# Designing a nanobody against a bacterial ankyrin repeat protein

The surface covered by this nanobody lay on a bacterial ankyrin repeat domain-containing protein. It was built mostly from helices and loops, and it mixed histidines and hydrophobic side chains with several charged groups.

Target sequence: MQNRELPPPIDPAVVREYVLNAHGDLARVEQLIAQEPRLVNAVWDWGGGDWESGLGAAAHTGRKEIARFLLAHGARIDLFAAAMLDQLEIVRATLEAFPSALHVPGPHGIPLLAHAKIGGADSVVAHLEALLSREEQ

Starting nanobody (VHH) sequence: QVQLVESGGGLVQAGGSLRLSCAASGSLFGIYDVGWYRQAPGKQRELVAAIKINLDTKYADSVKGRFTISRDNAKNTVYLQMNSLKPGDTAVYYCNLGGIIYGTNEDYWGQGTQVTVSS

This is the structural model for those sequences.
Amino acid sequence: MQNRELPPPIDPAVVREYVLNAHGDLARVEQLIAQEPRLVNAVWDWGGGDWESGLGAAAHTGRKEIARFLLAHGARIDLFAAAMLDQLEIVRATLEAFPSALHVPGPHGIPLLAHAKIGGADSVVAHLEALLSREEQ
Amino acid sequence: QVQLVESGGGLVQAGGSLRLSCAASGSLFGIYDVGWYRQAPGKQRELVAAIKINLDTKYADSVKGRFTISRDNAKNTVYLQMNSLKPGDTAVYYCNLGGIIYGTNEDYWGQGTQVTVSS
């Protein structure tokens, strides 16, 4: 073990800037990750417990290039990014194991289906709409 | 700063259609709720249609069923498809980006595009 003192936490202003720019600015995200690779899984609380990771920001805005960059750099995949990227097998398996996840919203209260729609994820959209339709019956 | 440029306005006969576009500069378009507003001479600016970051939409009663708003975050663009146009739709149409989720209170407005519907 190195000495038992941990490095200081990453500056909260840098975390906020990273998560904000993950909504659309690939070049800035690349710069920030190059300077501090440990940002890749950082999460920001926008207030009231509205937690968002960089991957989460890319997912609900449909920014596939940012999502793929972050995944290539060690971002932990989640249900919302999988839905945006049209990863049907991940979505199906997750909802089979944890059916209530269909109704758990992502950051900012954005539903799972909206992530699939903004990503143009046709197979996931069809799957989620079928599940939601069965519940209405 | 975000700059907005509306296009697609013009003169059209009643019953016709127009498609308005609003192109936004900058990389963070996806964090904003987007609205189309209109203002006729001597009237207050009114909301026509809005689309939120969660893709929920809202329409003024006077345009429901005739107008459709959509967004394309990859192109930093919002659209307003206007069908079955009436002389009462004559106005300058403005694109607006707004939202407070990310701790900003900034509103951005375009310069407007004229829509004129002749009878």
């Amino acid at each position: 073990m190195q000495n038992r003192e941990l490095p200081p936490p990453i500056d909260p202003a840098v975390v906020r800037e990273y998560v904000l720019n993950a909504h659309g600015d690939l070049a800035r995200v690349e710069q920030l990750i190059a300077q501090e690779p440990r940002l890749v899984n950082a999460v920001w609380d926008w207030g009231g417990g509205d937690w968002e990771s960089g991957l989460g920001a890319a997912a609900h805005t449909g920014r596939k290039e940012i999502a793929r960059f972050l995944l290539a750099h060690g971002a932990r995949i989640d249900l919302f990014a999988a839905a945006m990227l049209d990863q049907l097998e991940i979505v199906r398996a997750t909802l089979e194991a944890f059916p209530s996840a269909l109704h758990v919203p992502g950051p900012h209260g954005i539903p799972l289906l909206a992530h699939a729609k903004i990503g143009g994820a046709d197979s996931v959209v069809a799957h989620l709409e079928a599940l939601l339709s069965r519940e209405e019956q | 700063q975000v700059q907005l440029v509306e296009s697609g306005g013009g003169l059209v006969q009643a019953g016709g259609s127009l498609r308005l576009s609003c192109a936004a500069s900058g990389s963070l378009f996806g964090i904003y709720d987007v609205g189309w507003y209109r203002q006729a001479p001597g009237k207050q600016r009114e909301l026509v249609a809005a689309i939120k970051i969660n893709l929920d939409t809202k329409y003024a009663d006077s345009v429901k069923g005739r107008f459709t708003i959509s967004r394309d975050n990859a192109k930093n663009t919002v659209y307003l498809q206007m069908n079955s146009l009436k002389p009462g739709d004559t106005a300058v149409y403005y694109c607006n980006l707004g939202g407070i989720i990310y701790g900003t209170n900034e509103d951005y407005w375009g310069q407007g595009t004229q829509v004129t519907v002749s009878s």

Residues are numbered sequentially along each chain, not by an antibody scheme. All structures and outcomes were computed, and none was confirmed by experiment.

In the starting model, the binder's CDR1 placed Ser27 against target Asp25, Leu28 against Leu20 and His23, and Ile31 against His23. In CDR2, Ile53 and Asn54 met target Ile110, and Leu55 met Lys117 and Ile118. CDR3 reached target His108 through Ile101 and Tyr102. Framework Asn73 hydrogen-bonded to the backbone of target Thr61, and both it and Asn76 bonded to Arg63.

Each trial was compared with the reference, the best design up to that point. Mutations always refer to the binder.

## 1. Tyr102Ala

The Tyr102Ala variant's predicted affinity stayed about level with the reference. This CDR3 tyrosine had hydrogen-bonded to target His23 and His108 and packed against both histidines and Trp46. Alanine kept only the backbone hydrogen bond to target Arg16. The ring therefore seemed to contribute little overall, perhaps because burying its hydroxyl cost as much as its contacts returned. The starting design remained the reference.

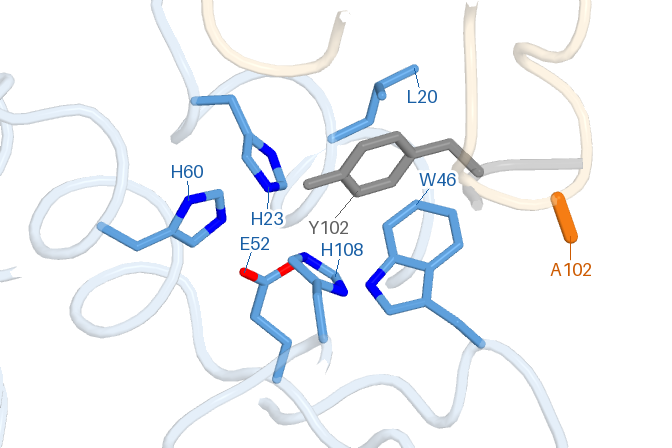
Tyr102Ala near target His23, Trp46 and His108, with the old side chain gray, the new one orange and target residues blue. In every panel, a dashed line is a polar contact in that particular model; some don't hold up in repeat predictions, and the text doesn't count them.

## 2. Ile53Met

Ile53Met was probably a neutral change for modelled binding. In CDR2, isoleucine had rested on target His108 and Ile110, whereas methionine touched only His108. A flexible hydrophobic chain was apparently an adequate substitute, but it offered no gain and was not kept.

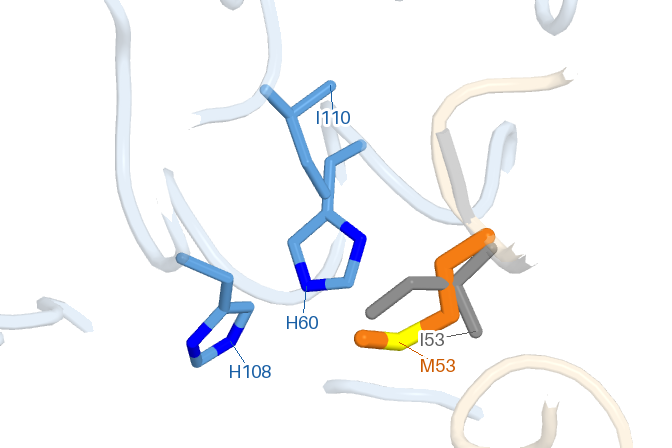
Ile53Met with target His60, His108 and Ile110.

## 3. Leu28Val

The predicted consequence of Leu28Val was greatly weakened binding. Leucine in CDR1 had packed against target Leu20 and His23, and with valine the nanobody could not be placed reliably. Valine is shorter and branches closer to the backbone, so it plausibly failed to fill the same space. The mutation was discarded.

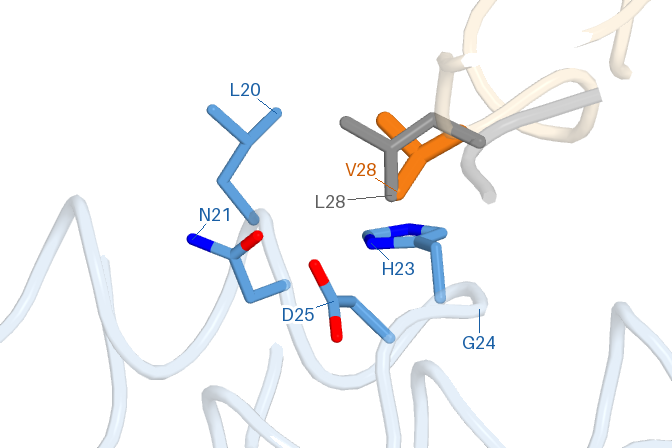
Leu28Val with target Leu20, Asn21, His23, Gly24 and Asp25.

## 4. Tyr102Pro, Thr104Val and Asn105Asp

The variant with Tyr102Pro, Thr104Val and Asn105Asp, all in CDR3, showed better predicted binding. Proline gave up the tyrosine's contacts and made no lasting ones of its own. Valine packed on target Leu20, which threonine had not steadily reached, and position 105 stayed off the target.

Exchanging a hydroxyl for a methyl suits a leucine neighbour, and proline may have stiffened the loop, although neither effect was isolated. This variant became the reference.

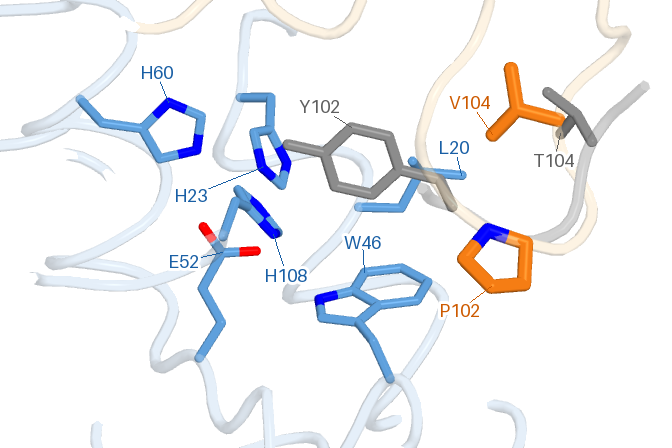
Tyr102Pro and Thr104Val near target Leu20, His23, Trp46 and His108.

## 5. Gly30Val

With Gly30Val, predicted affinity sank far below the reference. This CDR1 glycine had only grazed target His60, Thr61 and Arg63, yet valine left the complex without a dependable model. There may have been no room for a branched side chain, or the loop may have needed backbone angles that favor glycine. Gly30 was retained.

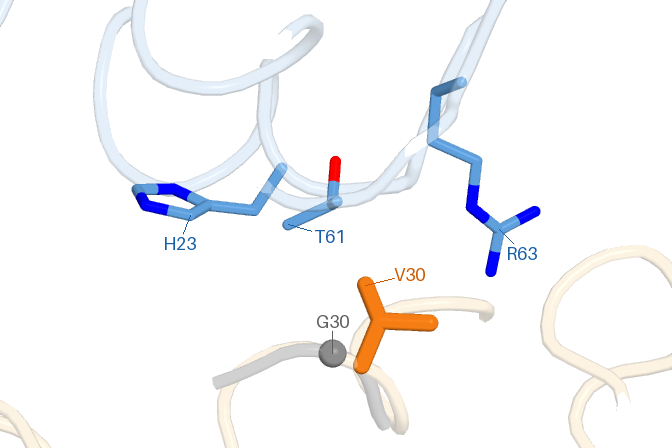
Gly30Val with target His23, Thr61 and Arg63.

## 6. Leu28Ile, Leu55Ile and Ile101Arg

Combining Leu28Ile, Leu55Ile and Ile101Arg gave what was predicted to be a much worse binder. In the reference, Leu28 lay on target Leu20 and His23, Leu55 on Ala114, Lys117 and Ile118, and Ile101 on Trp46. No convincing arrangement emerged for the variant.

Isoleucine shares valine's early branching, so position 28 was a reasonable suspect. Reshaping position 55 or putting a charge at 101 could also have mattered. None of these mutations was kept.

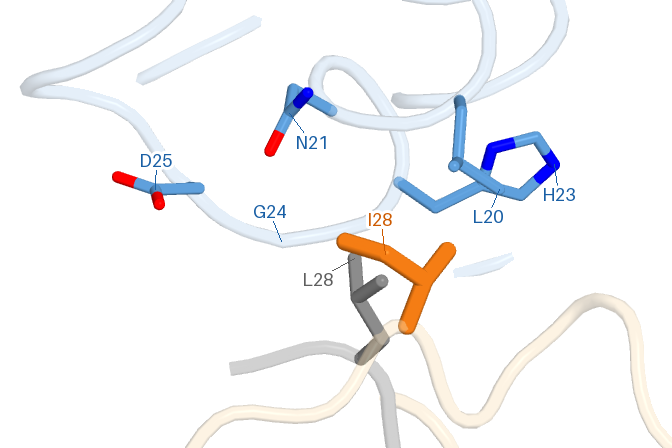
Leu28Ile with target Leu20, His23 and Asp25.

## 7. Ile53Leu, Ile100Phe and Pro102Tyr

Together, Ile53Leu, Ile100Phe and Pro102Tyr weakened predicted binding. Leu53 held on to target Ile110 but lost His108, while Phe100 packed on that histidine, which Ile100 had only brushed. The restored tyrosine merely skimmed target Arg16 and Trp46, without its original hydrogen bonds. Binder Leu55 also came away from target Ile118.

The new aromatic contact may have come at the expense of CDR2's fit, but the cause could not be assigned to one mutation. The reference stood.

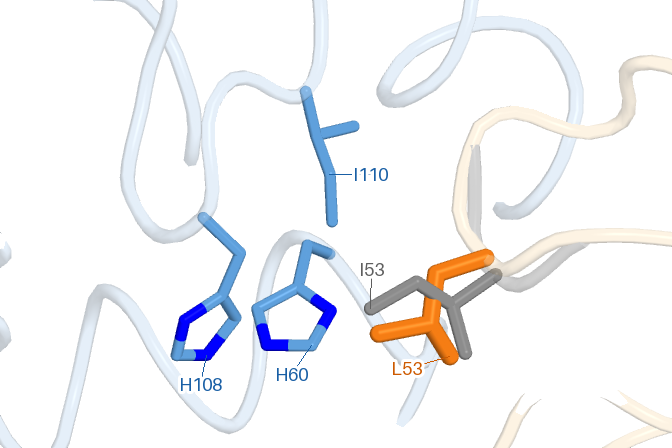
Ile53Leu with target His60, His108 and Ile110.

## 8. Ser27Trp, Leu55Phe and Ile101Leu

The Ser27Trp, Leu55Phe and Ile101Leu variant showed poorer predicted binding. Serine had touched only target Asp25, whereas tryptophan also spread over Leu20, Asn21, His23 and Gly24. Phe55 kept target Ala114 but lost Lys117 and Ile118. Leu101 added target His108 to its Trp46 contact, and binder Pro102 also reached Trp46.

Meanwhile, binder Leu28 lost both its partners, and Asn73 lost its hydrogen bond to target Thr61. The tryptophan may have displaced Leu28, a reminder that a large new contact can cost an existing one. The variant was set aside.

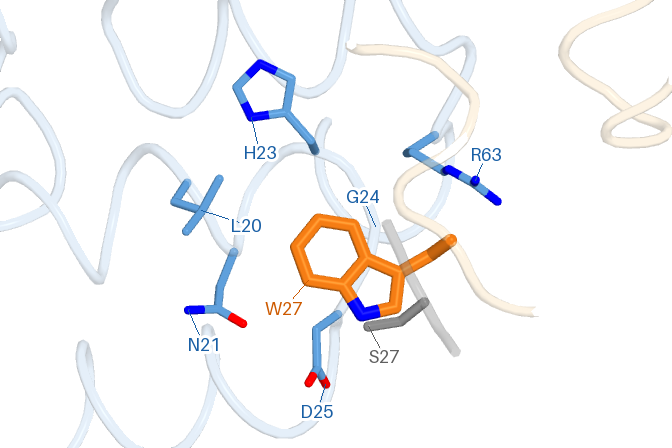
Ser27Trp with target Leu20, Asn21, His23, Gly24 and Asp25.

## 9. Ile31Asn, Leu55Trp and Pro102Trp

With Ile31Asn, Leu55Trp and Pro102Trp, computed affinity fell far below the reference. Ile31 had packed on target His23 and Leu55 on the helix bearing Lys117 and Ile118, while Pro102 had no persistent partner. The variant's position on the target was too uncertain to read contacts from. Making position 31 polar or adding either bulky ring could have disturbed the fit, and all were dropped.

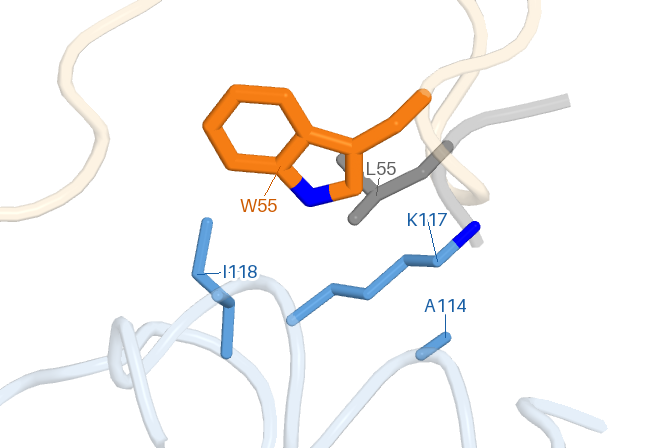
Leu55Trp with target Ala114, Lys117 and Ile118.

## 10. Ser27Asn, Gly30His and Leu55Trp

Ser27Asn, Gly30His and Leu55Trp produced what was expected to be a far worse binder. Each enlarged a residue lying against the target: Ser27 by Asp25, Gly30 by Thr61 and Arg63, and Leu55 by Ile118. No trustworthy complex was obtained. Crowding at position 30 would agree with the valine result, although the other mutations may have contributed. The reference was unchanged.

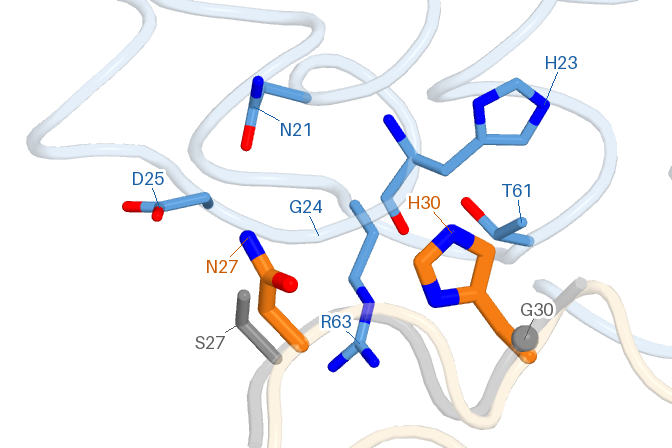
Gly30His and Ser27Asn near target Asp25, Thr61 and Arg63, with the variant superimposed on the reference pose.

## 11. Ile31Leu, Pro102Tyr and Val104Thr

The modelled consequence of Ile31Leu, Pro102Tyr and Val104Thr was weaker binding. Leu31 preserved the contact with target His23, and binder Ser27 gained one with Gly24. Tyr102 again made only glancing contact with target Arg16 and Trp46. Thr104 gave up valine's packing on target Leu20 and just brushed Arg16.

This undid part of trial 4 and supported the value of Pro102 and Val104 as a pair, though Leu31 could not be cleared of blame. The variant was not kept.

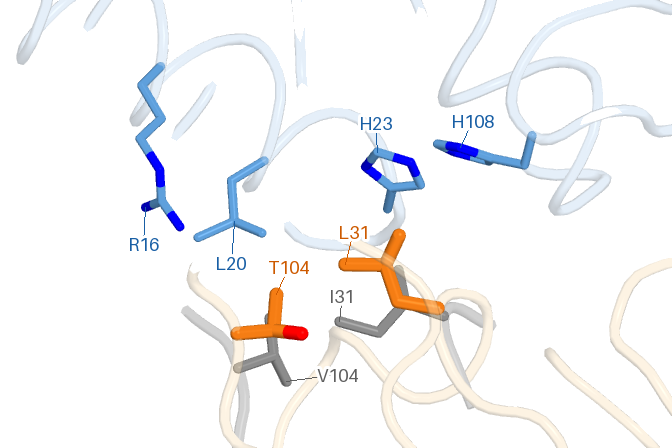
Ile31Leu and Val104Thr with target Arg16, Leu20, His23 and His108.

## 12. Leu28Phe, Asn54Arg and Gly103Ala

The Leu28Phe, Asn54Arg and Gly103Ala variant showed much poorer predicted binding. Previously, Leu28 had sat on target Leu20 and His23, Asn54 on Ile110, and Gly103 lightly against Arg16. The variant found no reliable placement.

Leu28 may have required its particular shape, as every replacement tried accompanied a large loss. Here, however, a charge beside target Ile110 or reduced CDR3 flexibility offered other explanations. These mutations were discarded.

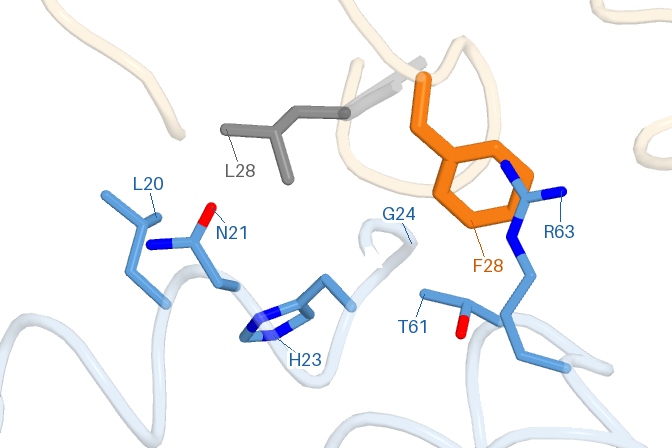
Leu28Phe near target Leu20 and His23, with the variant superimposed on the reference pose.

## 13. Ser27Arg

The Ser27Arg variant's predicted affinity dropped below the reference. Arginine kept serine's packing on target Asp25 and added a salt bridge to it, while binder Ile100 settled against target His108. The contacts alone did not explain the loss. An exposed salt bridge may repay too little for desolvating and immobilizing a long side chain. Ser27 stayed.

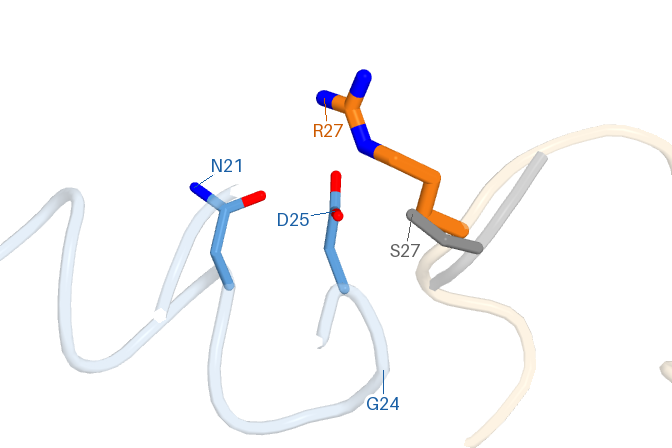
Ser27Arg with target Asn21, Gly24 and Asp25.

## 14. Ile100Thr

Ile100Thr was predicted to make a better binder. This CDR3 isoleucine had only brushed target His108, and threonine made no steady contact, so no new interaction accounted for the gain. A smaller, more polar residue may have let the loop settle more favorably, consistent with the earlier loss in the variant containing Phe100. Thr100 entered the reference.

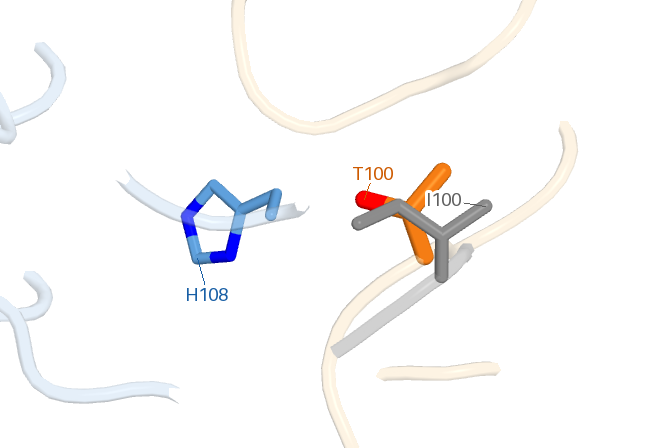
Ile100Thr beside target His108.

## 15. Gly98Lys, Ile101Leu and Glu106Asp

Gly98Lys, Ile101Leu and Glu106Asp together strengthened predicted binding. Positions 98 and 106 had no stable target contact before or after. Leu101 reached both target Trp46 and His108, where isoleucine had met only Trp46, and binder Pro102 also packed on Trp46.

The same CDR3 contacts had appeared in trial 8, where losses elsewhere may have outweighed them. Leucine was thus a plausible contributor, although Lys98 and Asp106 could have helped shape the loop. This variant became the reference.

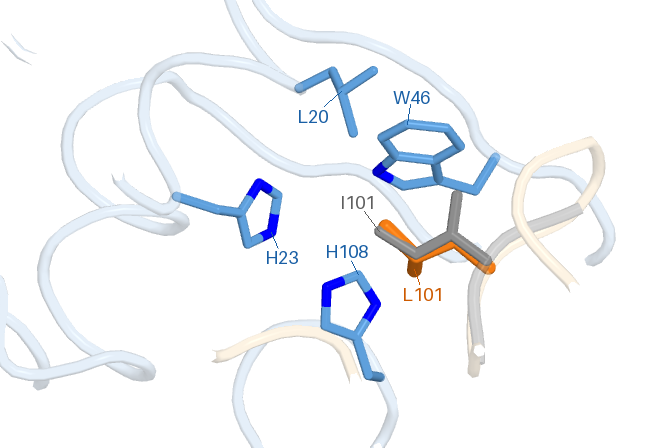
Ile101Leu with target Leu20, His23, Trp46 and His108.

## What this target wants from a binder

The best design came from trial 15 and was predicted to bind far better than the start, with a confidently modelled interface. It carried Gly98Lys, Ile100Thr, Ile101Leu, Tyr102Pro, Thr104Val, Asn105Asp and Glu106Asp, all in CDR3.

Final sequence: QVQLVESGGGLVQAGGSLRLSCAASGSLFGIYDVGWYRQAPGKQRELVAAIKINLDTKYADSVKGRFTISRDNAKNTVYLQMNSLKPGDTAVYYCNLKGTLPGVDDDYWGQGTQVTVSS

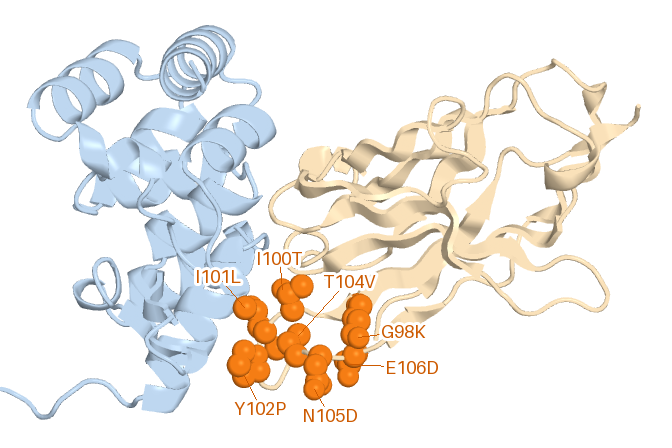
The final complex, with the target pale blue, the binder pale orange and side chains that differ from the start shown as orange spheres.

The predictions favored moderately sized hydrophobic side chains on this surface. In CDR1, binder Leu28 covered target Leu20 and His23, supported by Ile31, with a small Ser27 and Gly30 alongside. In CDR2, Ile53 and Asn54 lay on target Ile110, with methionine tolerated at 53, and Leu55 fitted against Ala114, Lys117 and Ile118. Framework Asn73 and Asn76 supplied hydrogen bonds at target Thr61 and Arg63, though their importance was never tested.

In CDR3, the predictions favored threonine at 100 and, as parts of combined changes, Leu101 against target Trp46 and His108, Pro102 against Trp46 with its backbone bonded to Arg16, and Val104 against Leu20.

They argued most clearly against shortening Leu28, putting valine in place of Gly30, or reaching for target Asp25 with arginine. Every variant that introduced an aromatic ring also lost predicted affinity, though always alongside other mutations. Overall, the models preferred a close fit that preserved the CDR1 and CDR2 contacts over added bulk.